Interviewer: The target is the methylated-DNA-[protein]-cysteine S-methyltransferase DNA binding domain-containing protein.

Target sequence: MKPFTEKVLAIIQKIPEGSVSTYGQVARLAGNRRAARQVSRILHAMSDKYSLPWHRVVNRNGEIVLSGEERAHLQQLKLEAEGMTVIHGKVSLNTYQIQDEVVLSSLSDEEGWLDDV

Starting minibinder sequence: MSESLKKLYDLLKSKGEGVVVEFRKLVEEKHPGVKTEEDLEKYLNSKIDKKELADIVDKAEEIVKKAQ

In silico complex, binder last:
Amino acid sequence: MKPFTEKVLAIIQKIPEGSVSTYGQVARLAGNRRAARQVSRILHAMSDKYSLPWHRVVNRNGEIVLSGEERAHLQQLKLEAEGMTVIHGKVSLNTYQIQDEVVLSSLSDEEGWLDDV
Amino acid sequence: MSESLKKLYDLLKSKGEGVVVEFRKLVEEKHPGVKTEEDLEKYLNSKIDKKELADIVDKAEEIVKKAQ
Repeated sequence: MKPFTEKVLAIIQKIPEGSVSTYGQVARLAGNRRAARQVSRILHAMSDKYSLPWHRVVNRNGEIVLSGEERAHLQQLKLEAEGMTVIHGKVSLNTYQIQDEVVLSSLSDEEGWLDDV
Repeated sequence: MSESLKKLYDLLKSKGEGVVVEFRKLVEEKHPGVKTEEDLEKYLNSKIDKKELADIVDKAEEIVKKAQ
């Protein structure tokens, strides 16, 4: 059984290039659908250390407005470099949000994930 | 140069000339003609494909991390 933080890290590492997830989706898949703010705190504290694809996590509206000015521009550039269209600081979740099933199938070989599905 | 790339470059310049020189040197590793800051600006203003943009962004992130 993995702690919530370790589950969050593993989920975020599984978001493929050209896809995004939301803070809420990550929280739910990690076993606590009410912990989206904790996901944001984990990303802020740990993205550097674990080389997380933090740019692939956006809010429930597809917006990238939570970073400081420097990181906001970096996030948009990273998404565009992956071929995603960013308009007014937003990406289309309908087009780019990864499906739960895709993430869960990537994690099925890891101990502890099946208990929280 | 895209609006986001221009803003990121301007932010790098605001951190100092040493930051810009380091960034140029990272770009030069794949683009040997980028020997001066003027060369860098010309390159960043040129047509940059998706793969090149990803590489530039990775180098800029590396510099941003070191400057903090």

Designer: All the structures and outcomes here are computed predictions, with no experimental measurement behind them.

Interviewer: What does S4R/L5G do in the binder's first helix?

Designer: That variant comes out far behind the start in the prediction. Binder S4 rests against target L77, which L5 only grazes, and the variant has no reliable placement on the target. Arginine may be too bulky here, and glycine tends to loosen helices, but either mutation could be responsible.

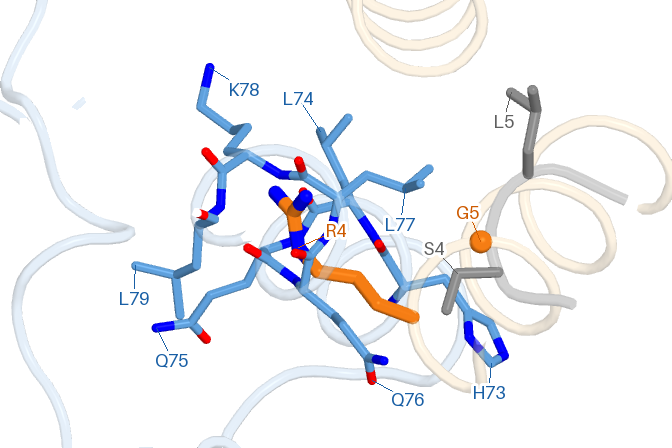
S4R/L5G overlaid on the earlier pose near target L77, with old side chains gray, new ones orange and target residues blue. Only one of the repeated predictions is pictured each time, with dashes for its possible hydrogen bonds; the discussion ignores those that don't recur across predictions.

Interviewer: And L8E/K15A, further along that helix?

Designer: It also falls far behind, with no dependable pose. Originally, binder L8 lies against target L77, and binder K15 forms a salt bridge with target E70. Putting a charge beside a hydrophobic side chain is probably costly, and alanine cannot keep the salt bridge.

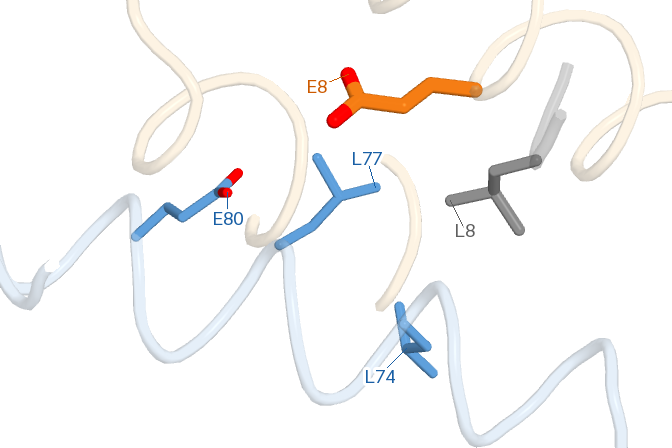
L8E overlaid on the earlier pose, with target L74, L77 and E80.

Interviewer: How does A54D/E61I fare in the fourth helix?

Designer: The prediction puts it far behind. Binder A54 only brushes target A81, but binder E61 hydrogen-bonds to the target's W54, leans on L74 and pairs with the charge of K78. Isoleucine cannot make those polar interactions, which may be why the variant's position is uncertain, though the aspartate could contribute.

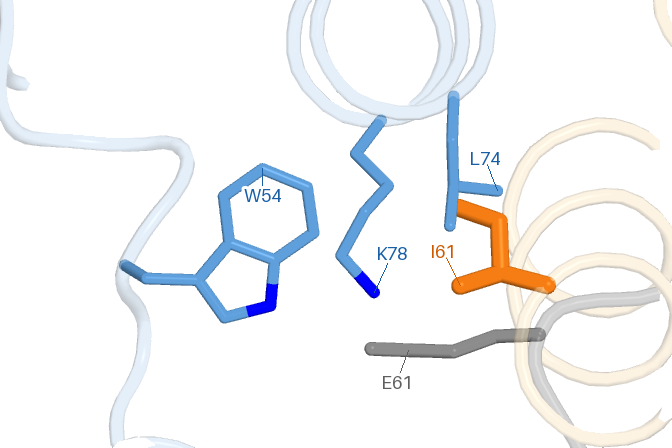
E61I superimposed on the earlier pose beside target W54, L74 and K78.

Interviewer: What about S4Q/K50F?

Designer: It comes out behind. In the starting design, binder S4 meets target L77, while binder K50, early in the fourth helix, lies against target A81 and G83. A rigid aromatic ring may suit that end of the target's helix less than a flexible, charged chain, but there is no trustworthy pose to check.

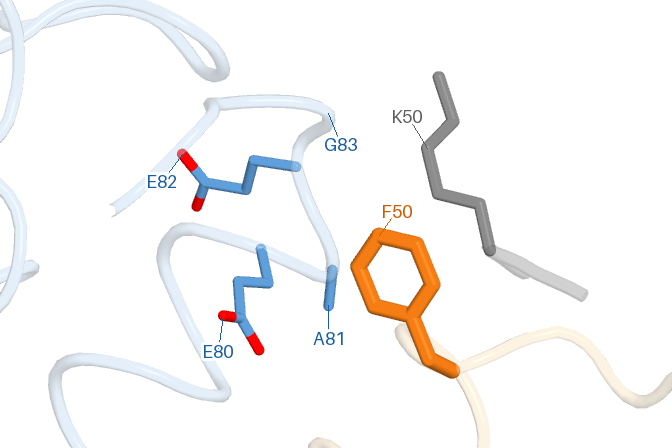
K50F overlaid on the earlier pose near target A81 and G83.

Interviewer: What happens with S2Q/L11M?

Designer: It finishes about level, so the start remains the best design so far. Binder position 2, in a loop, trades a glancing touch on target L77 for one on E80. Binder L11 contacts target E70 and H73, whereas methionine keeps only E70. Another sizeable hydrophobic side chain seems tolerable there.

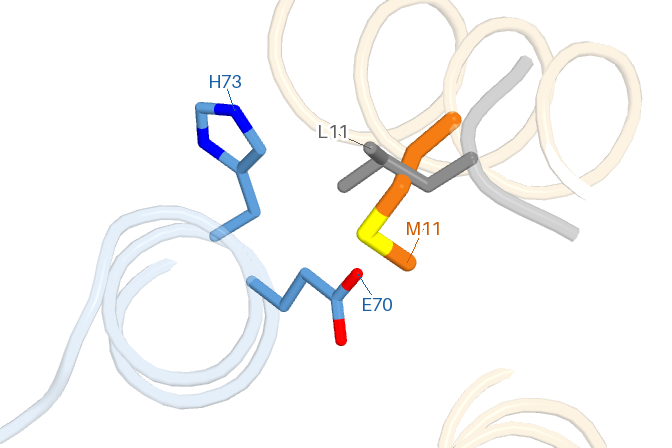
L11M beside target E70 and H73.

Interviewer: And I56L/E61I, both in the fourth helix?

Designer: This pair lands far behind and cannot be placed with confidence. Binder I56 has no lasting contact with the target, so suspicion falls on losing E61's polar links to target W54 and K78. An effect of L56 on the binder's fold is still possible.

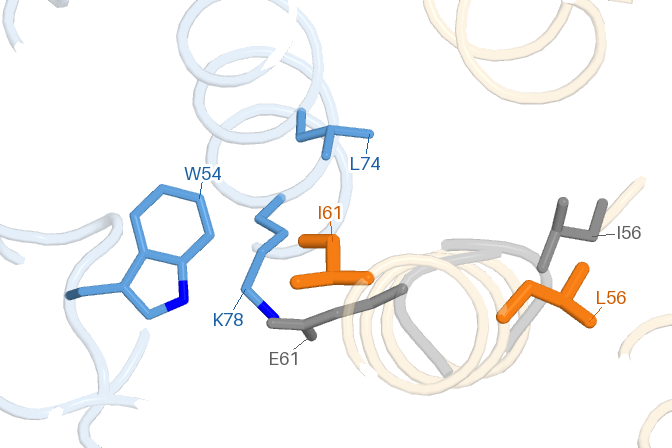
I56L/E61I with target W54, L74 and K78.

Interviewer: Where does S4N/K7L end up?

Designer: Far behind in the prediction. Binder S4 and K7 normally sit against target L77 and H73, respectively. Both mutations reshape that face of the first helix, and one removes a charge, but without a credible pose the cause stays open.

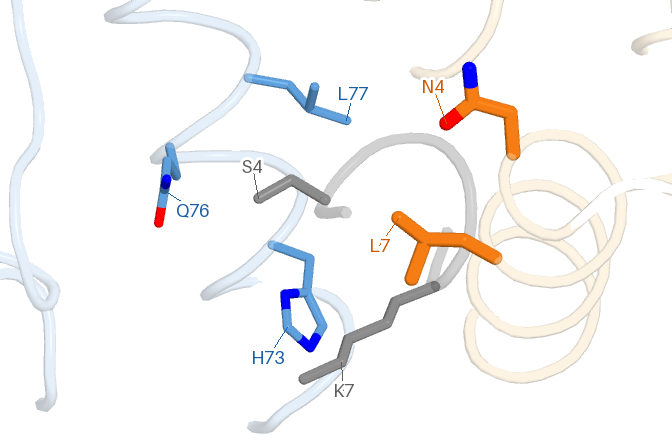
S4N/K7L laid over the earlier pose near target H73, Q76 and L77.

Interviewer: What does T36S/K50R do?

Designer: It comes out ahead and becomes the best design so far, so both mutations carry forward. Binder R50 keeps lysine's contacts with target A81 and G83 and adds a hydrogen bond to the backbone of target E82. Arginine's reach and hydrogen-bond donors plausibly suit this helix end. Binder loop position 36 makes no steady contact either way, though its contribution cannot be separated.

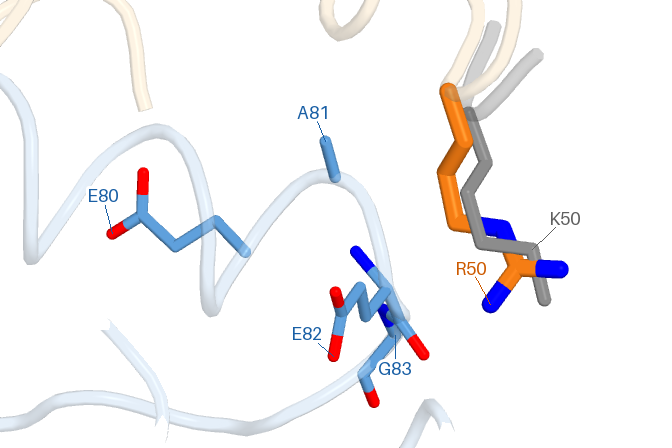
K50R beside target A81, E82 and G83.

Interviewer: Building on that, how about L11K/E61I?

Designer: That drops far behind, with no convincing placement. Binder L11 had been lying against target E69 and E70, and binder E61 against target L74 and K78. Lysine might look suited to the two glutamates, but the variant also gives up the salt bridge to K78. E61I has now fared badly with different partners, which points toward it without isolating it.

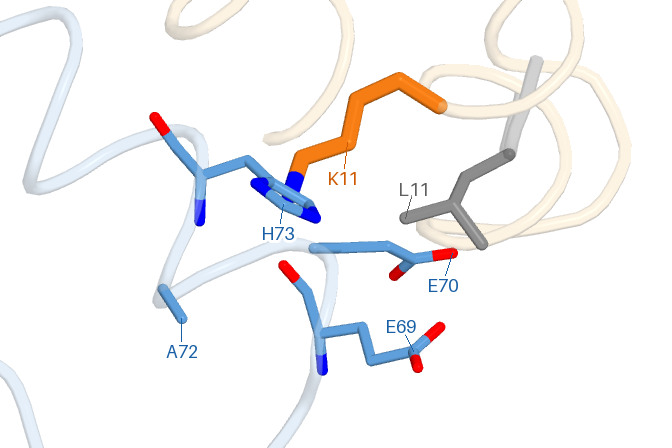
L11K overlaid on the earlier pose near target E69, E70 and H73.

Interviewer: What comes of L8F/Q68F?

Designer: The variant moves ahead, and both mutations are kept. Binder position 8 shifts from target L74 and L77 to H73 and L77. At the binder's tail, F68 settles against target E70, where glutamine had no stable contact, perhaps by covering the glutamate's nonpolar stem. Elsewhere, binder S4 gains a hydrogen bond to target E80, and binder R50 loses touch with target A81. Either ring could account for the gain.

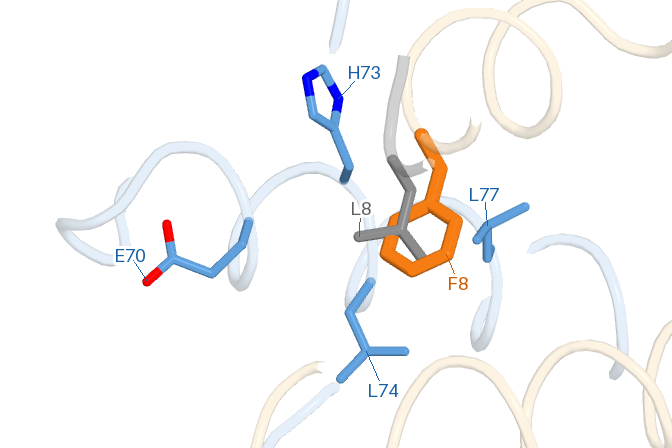
L8F among target E70, H73, L74 and L77.

Interviewer: And R50K/V64K?

Designer: It comes out far behind, and its pose is unreliable. Binder R50 had touched target G83, while V64, in the binder's fourth helix, nestled against target E70 and L74. Lysine at 50 was compatible with the starting interface, so a long, charged side chain in valine's place is the likelier problem.

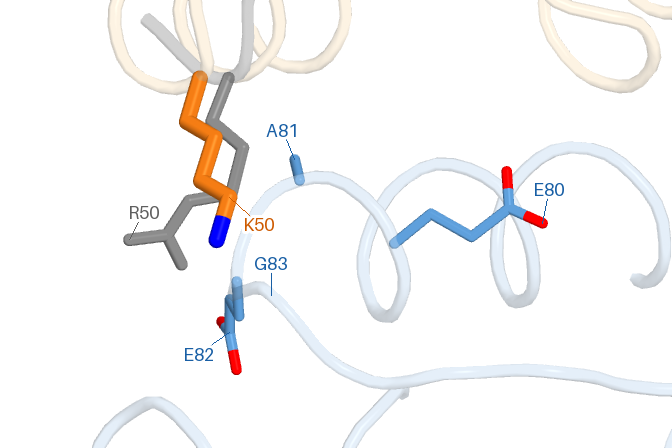
R50K near target A81, E82 and G83.

Interviewer: How does F8L/I56V compare?

Designer: It comes out ahead and is the new best design so far. The restored binder L8 meets target E70, L74 and L77, where phenylalanine met H73 and L77. Binder V56, like isoleucine, has no persistent target contact. Binder R50 regains target A81 and binder D58 forms a salt bridge with target K78, although S4's hydrogen bond to target E80 disappears. Leucine may fit better, or the smaller valine may let the helices settle differently.

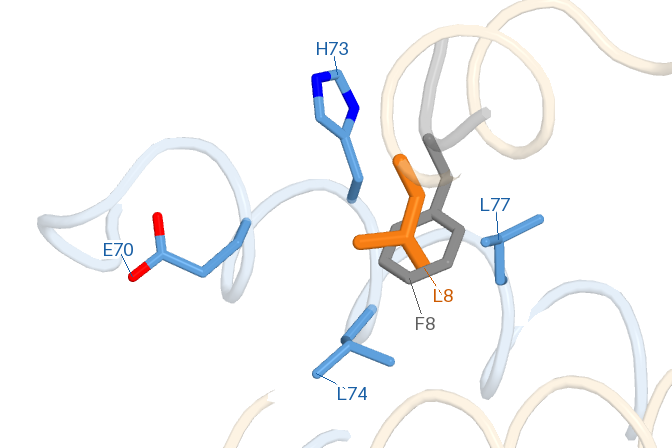
F8L with target E70, H73, L74 and L77.

Interviewer: From there, what does L11S/V64I give?

Designer: A variant that falls behind. Binder S11 touches and hydrogen-bonds to target E70 but lacks leucine's contact with E69. Binder I64 keeps valine's partners, target E70 and L74, and binder L8 picks up target H73. The new hydrogen bond may not repay the lost hydrophobic bulk, or isoleucine may crowd its site.

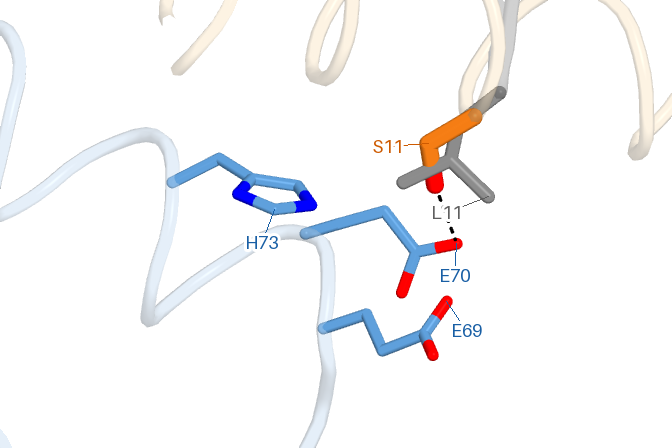
L11S beside target E69, E70 and H73.

Interviewer: What about H31Q/V64I?

Designer: That trails the best design so far too. Binder loop position 31 has no regular target contact before or after. Binder I64 still meets target E70 and L74, but binder L11 loses target E69. Isoleucine's extra carbon may nudge the neighboring interface, although the contacts explain little here.

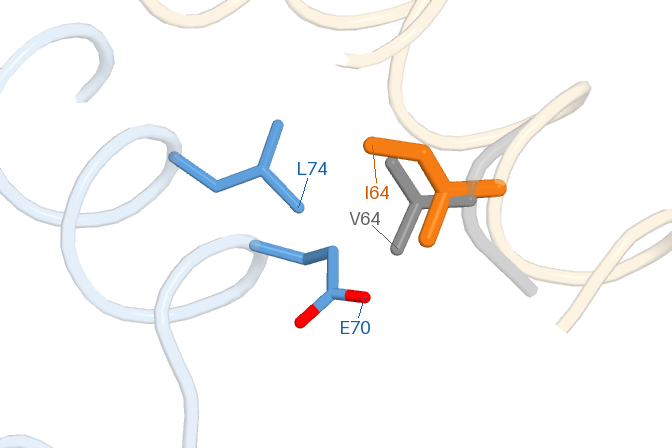
V64I beside target E70 and L74.

Interviewer: And E17K/V64I?

Designer: The prediction places it far behind. Binder I64 keeps target E70 but loses L74, and binder L8 gives up both for target H73. Position 17, in the binder's second helix, has no steady contact as either residue. Its charge reversal might add to the setback indirectly.

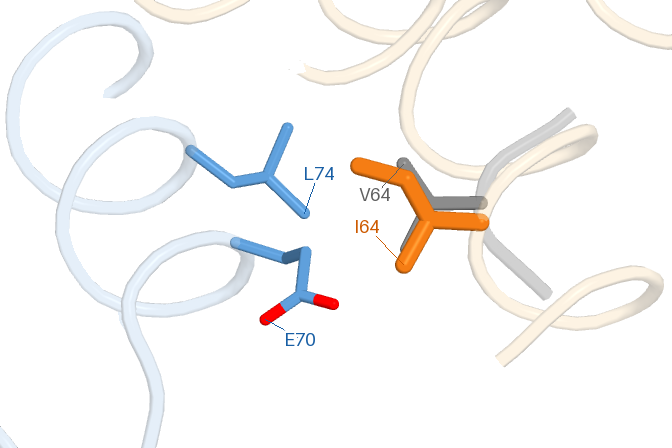
V64I with target E70 and L74 drawn alongside.

Interviewer: How does I48L/V64I do?

Designer: It comes out behind. Binder loop position 48 stays off the interface, and I64 retains target E70 and L74. However, binder L8 again exchanges those two for target H73, and binder E61 sits close to target D48, where the negative charges may repel. Keeping local contacts evidently need not preserve the rest.

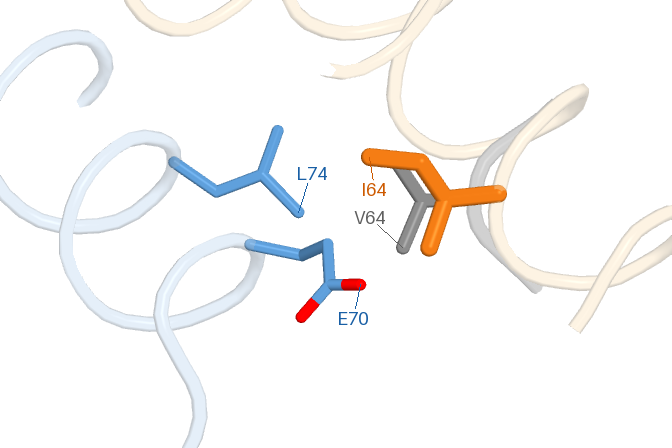
Target E70 and L74 around the V64I mutation.

Interviewer: What happens when the pair is L11S/E17K?

Designer: It ends up behind. Binder S11 again hydrogen-bonds to target E70 while losing leucine's contact with E69, and binder F68 comes away from target E70. Binder K17 finds no lasting partner. Both serine variants trail, suggesting that position 11 benefits from hydrophobic bulk, though neither tests it alone.

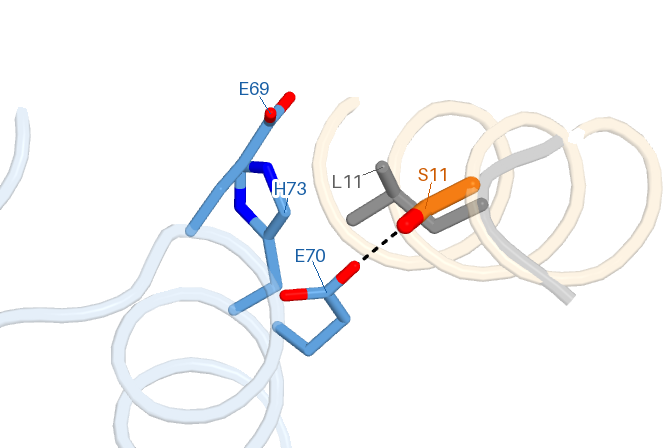
L11S near target E69, E70 and H73.

Interviewer: And V64I/F68Q?

Designer: This one also slips behind. Binder I64 holds target L74 but loses E70, as does position 68 without its ring. Binder L8 loses target E70, binder L11 loses target E69, and binder E61 no longer hydrogen-bonds to target W54. A salt bridge from binder K15 to target E70 returns, apparently without making up for that thinner packing.

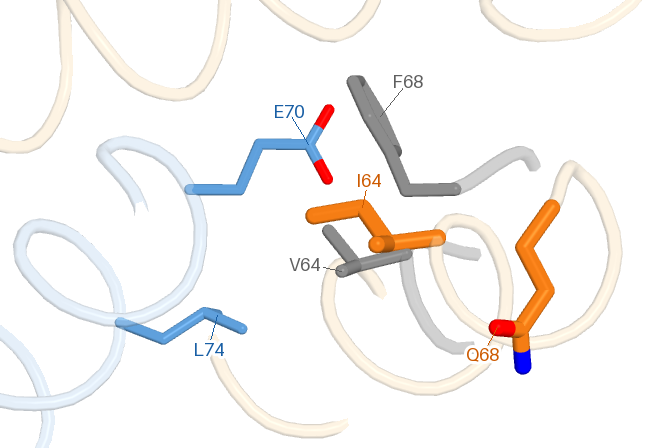
V64I/F68Q with target E70 and L74.

Interviewer: What does S4N/L5I do?

Designer: It comes out behind in the prediction. By now, binder S4 hydrogen-bonds to target Q76 and touches L77. Asparagine touches both, but hydrogen-bonds to target E80 instead. Binder I5 keeps leucine's contact with target L77. These contacts offer no clear explanation, though the beta-branched isoleucine may suit the helix less well.

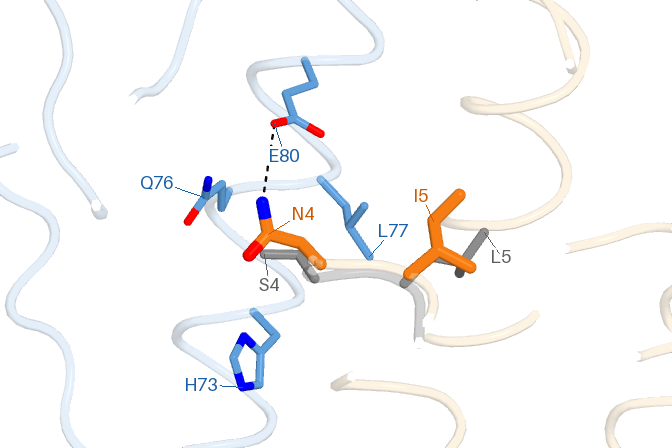
S4N/L5I near target Q76, L77 and E80.

Interviewer: Which design is best overall?

Designer: The one carrying T36S/K50R/I56V/Q68F, with leucine restored at position 8. It comes out far ahead of the start in the prediction, and its interface is modelled with confidence.

Final sequence: MSESLKKLYDLLKSKGEGVVVEFRKLVEEKHPGVKSEEDLEKYLNSKIDRKELADVVDKAEEIVKKAF

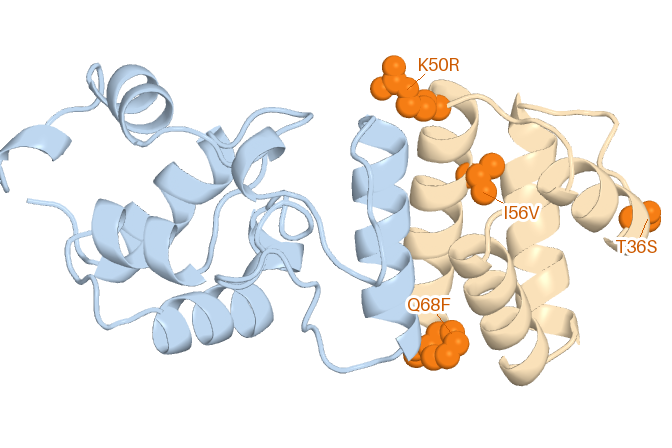
The whole final complex, with the target pale blue, the binder pale orange and side chains that differ from the start as orange spheres.

Interviewer: So what does this target want from a binder?

Designer: The predictions favor two helices covering the target's helix from E69 to E82. Hydrophobic side chains carry the middle: binder L5, L8 and V57 around target L77, binder L8 and V64 against target L74, and binder L11 and F68 at target E70. Binder L53 and R50 cover the far end near target A81.

Around that packing, they favor a small polar residue at binder position 4 near target Q76, binder K7 along target H73, and complementary charges. Binder D58 and E61 pair with target K78, E61 also hydrogen-bonds to target W54, and binder K65 pairs with target D48.

They lean against isoleucine at binder position 61, charges at 8, 11 or 64, serine at 11, and larger residues at 4. Even the modest V64I trails in every pairing. Because the mutations all come in pairs, these preferences are inferences, best supported where the same pattern recurs: keep glutamate at 61 and a compact valine at 64.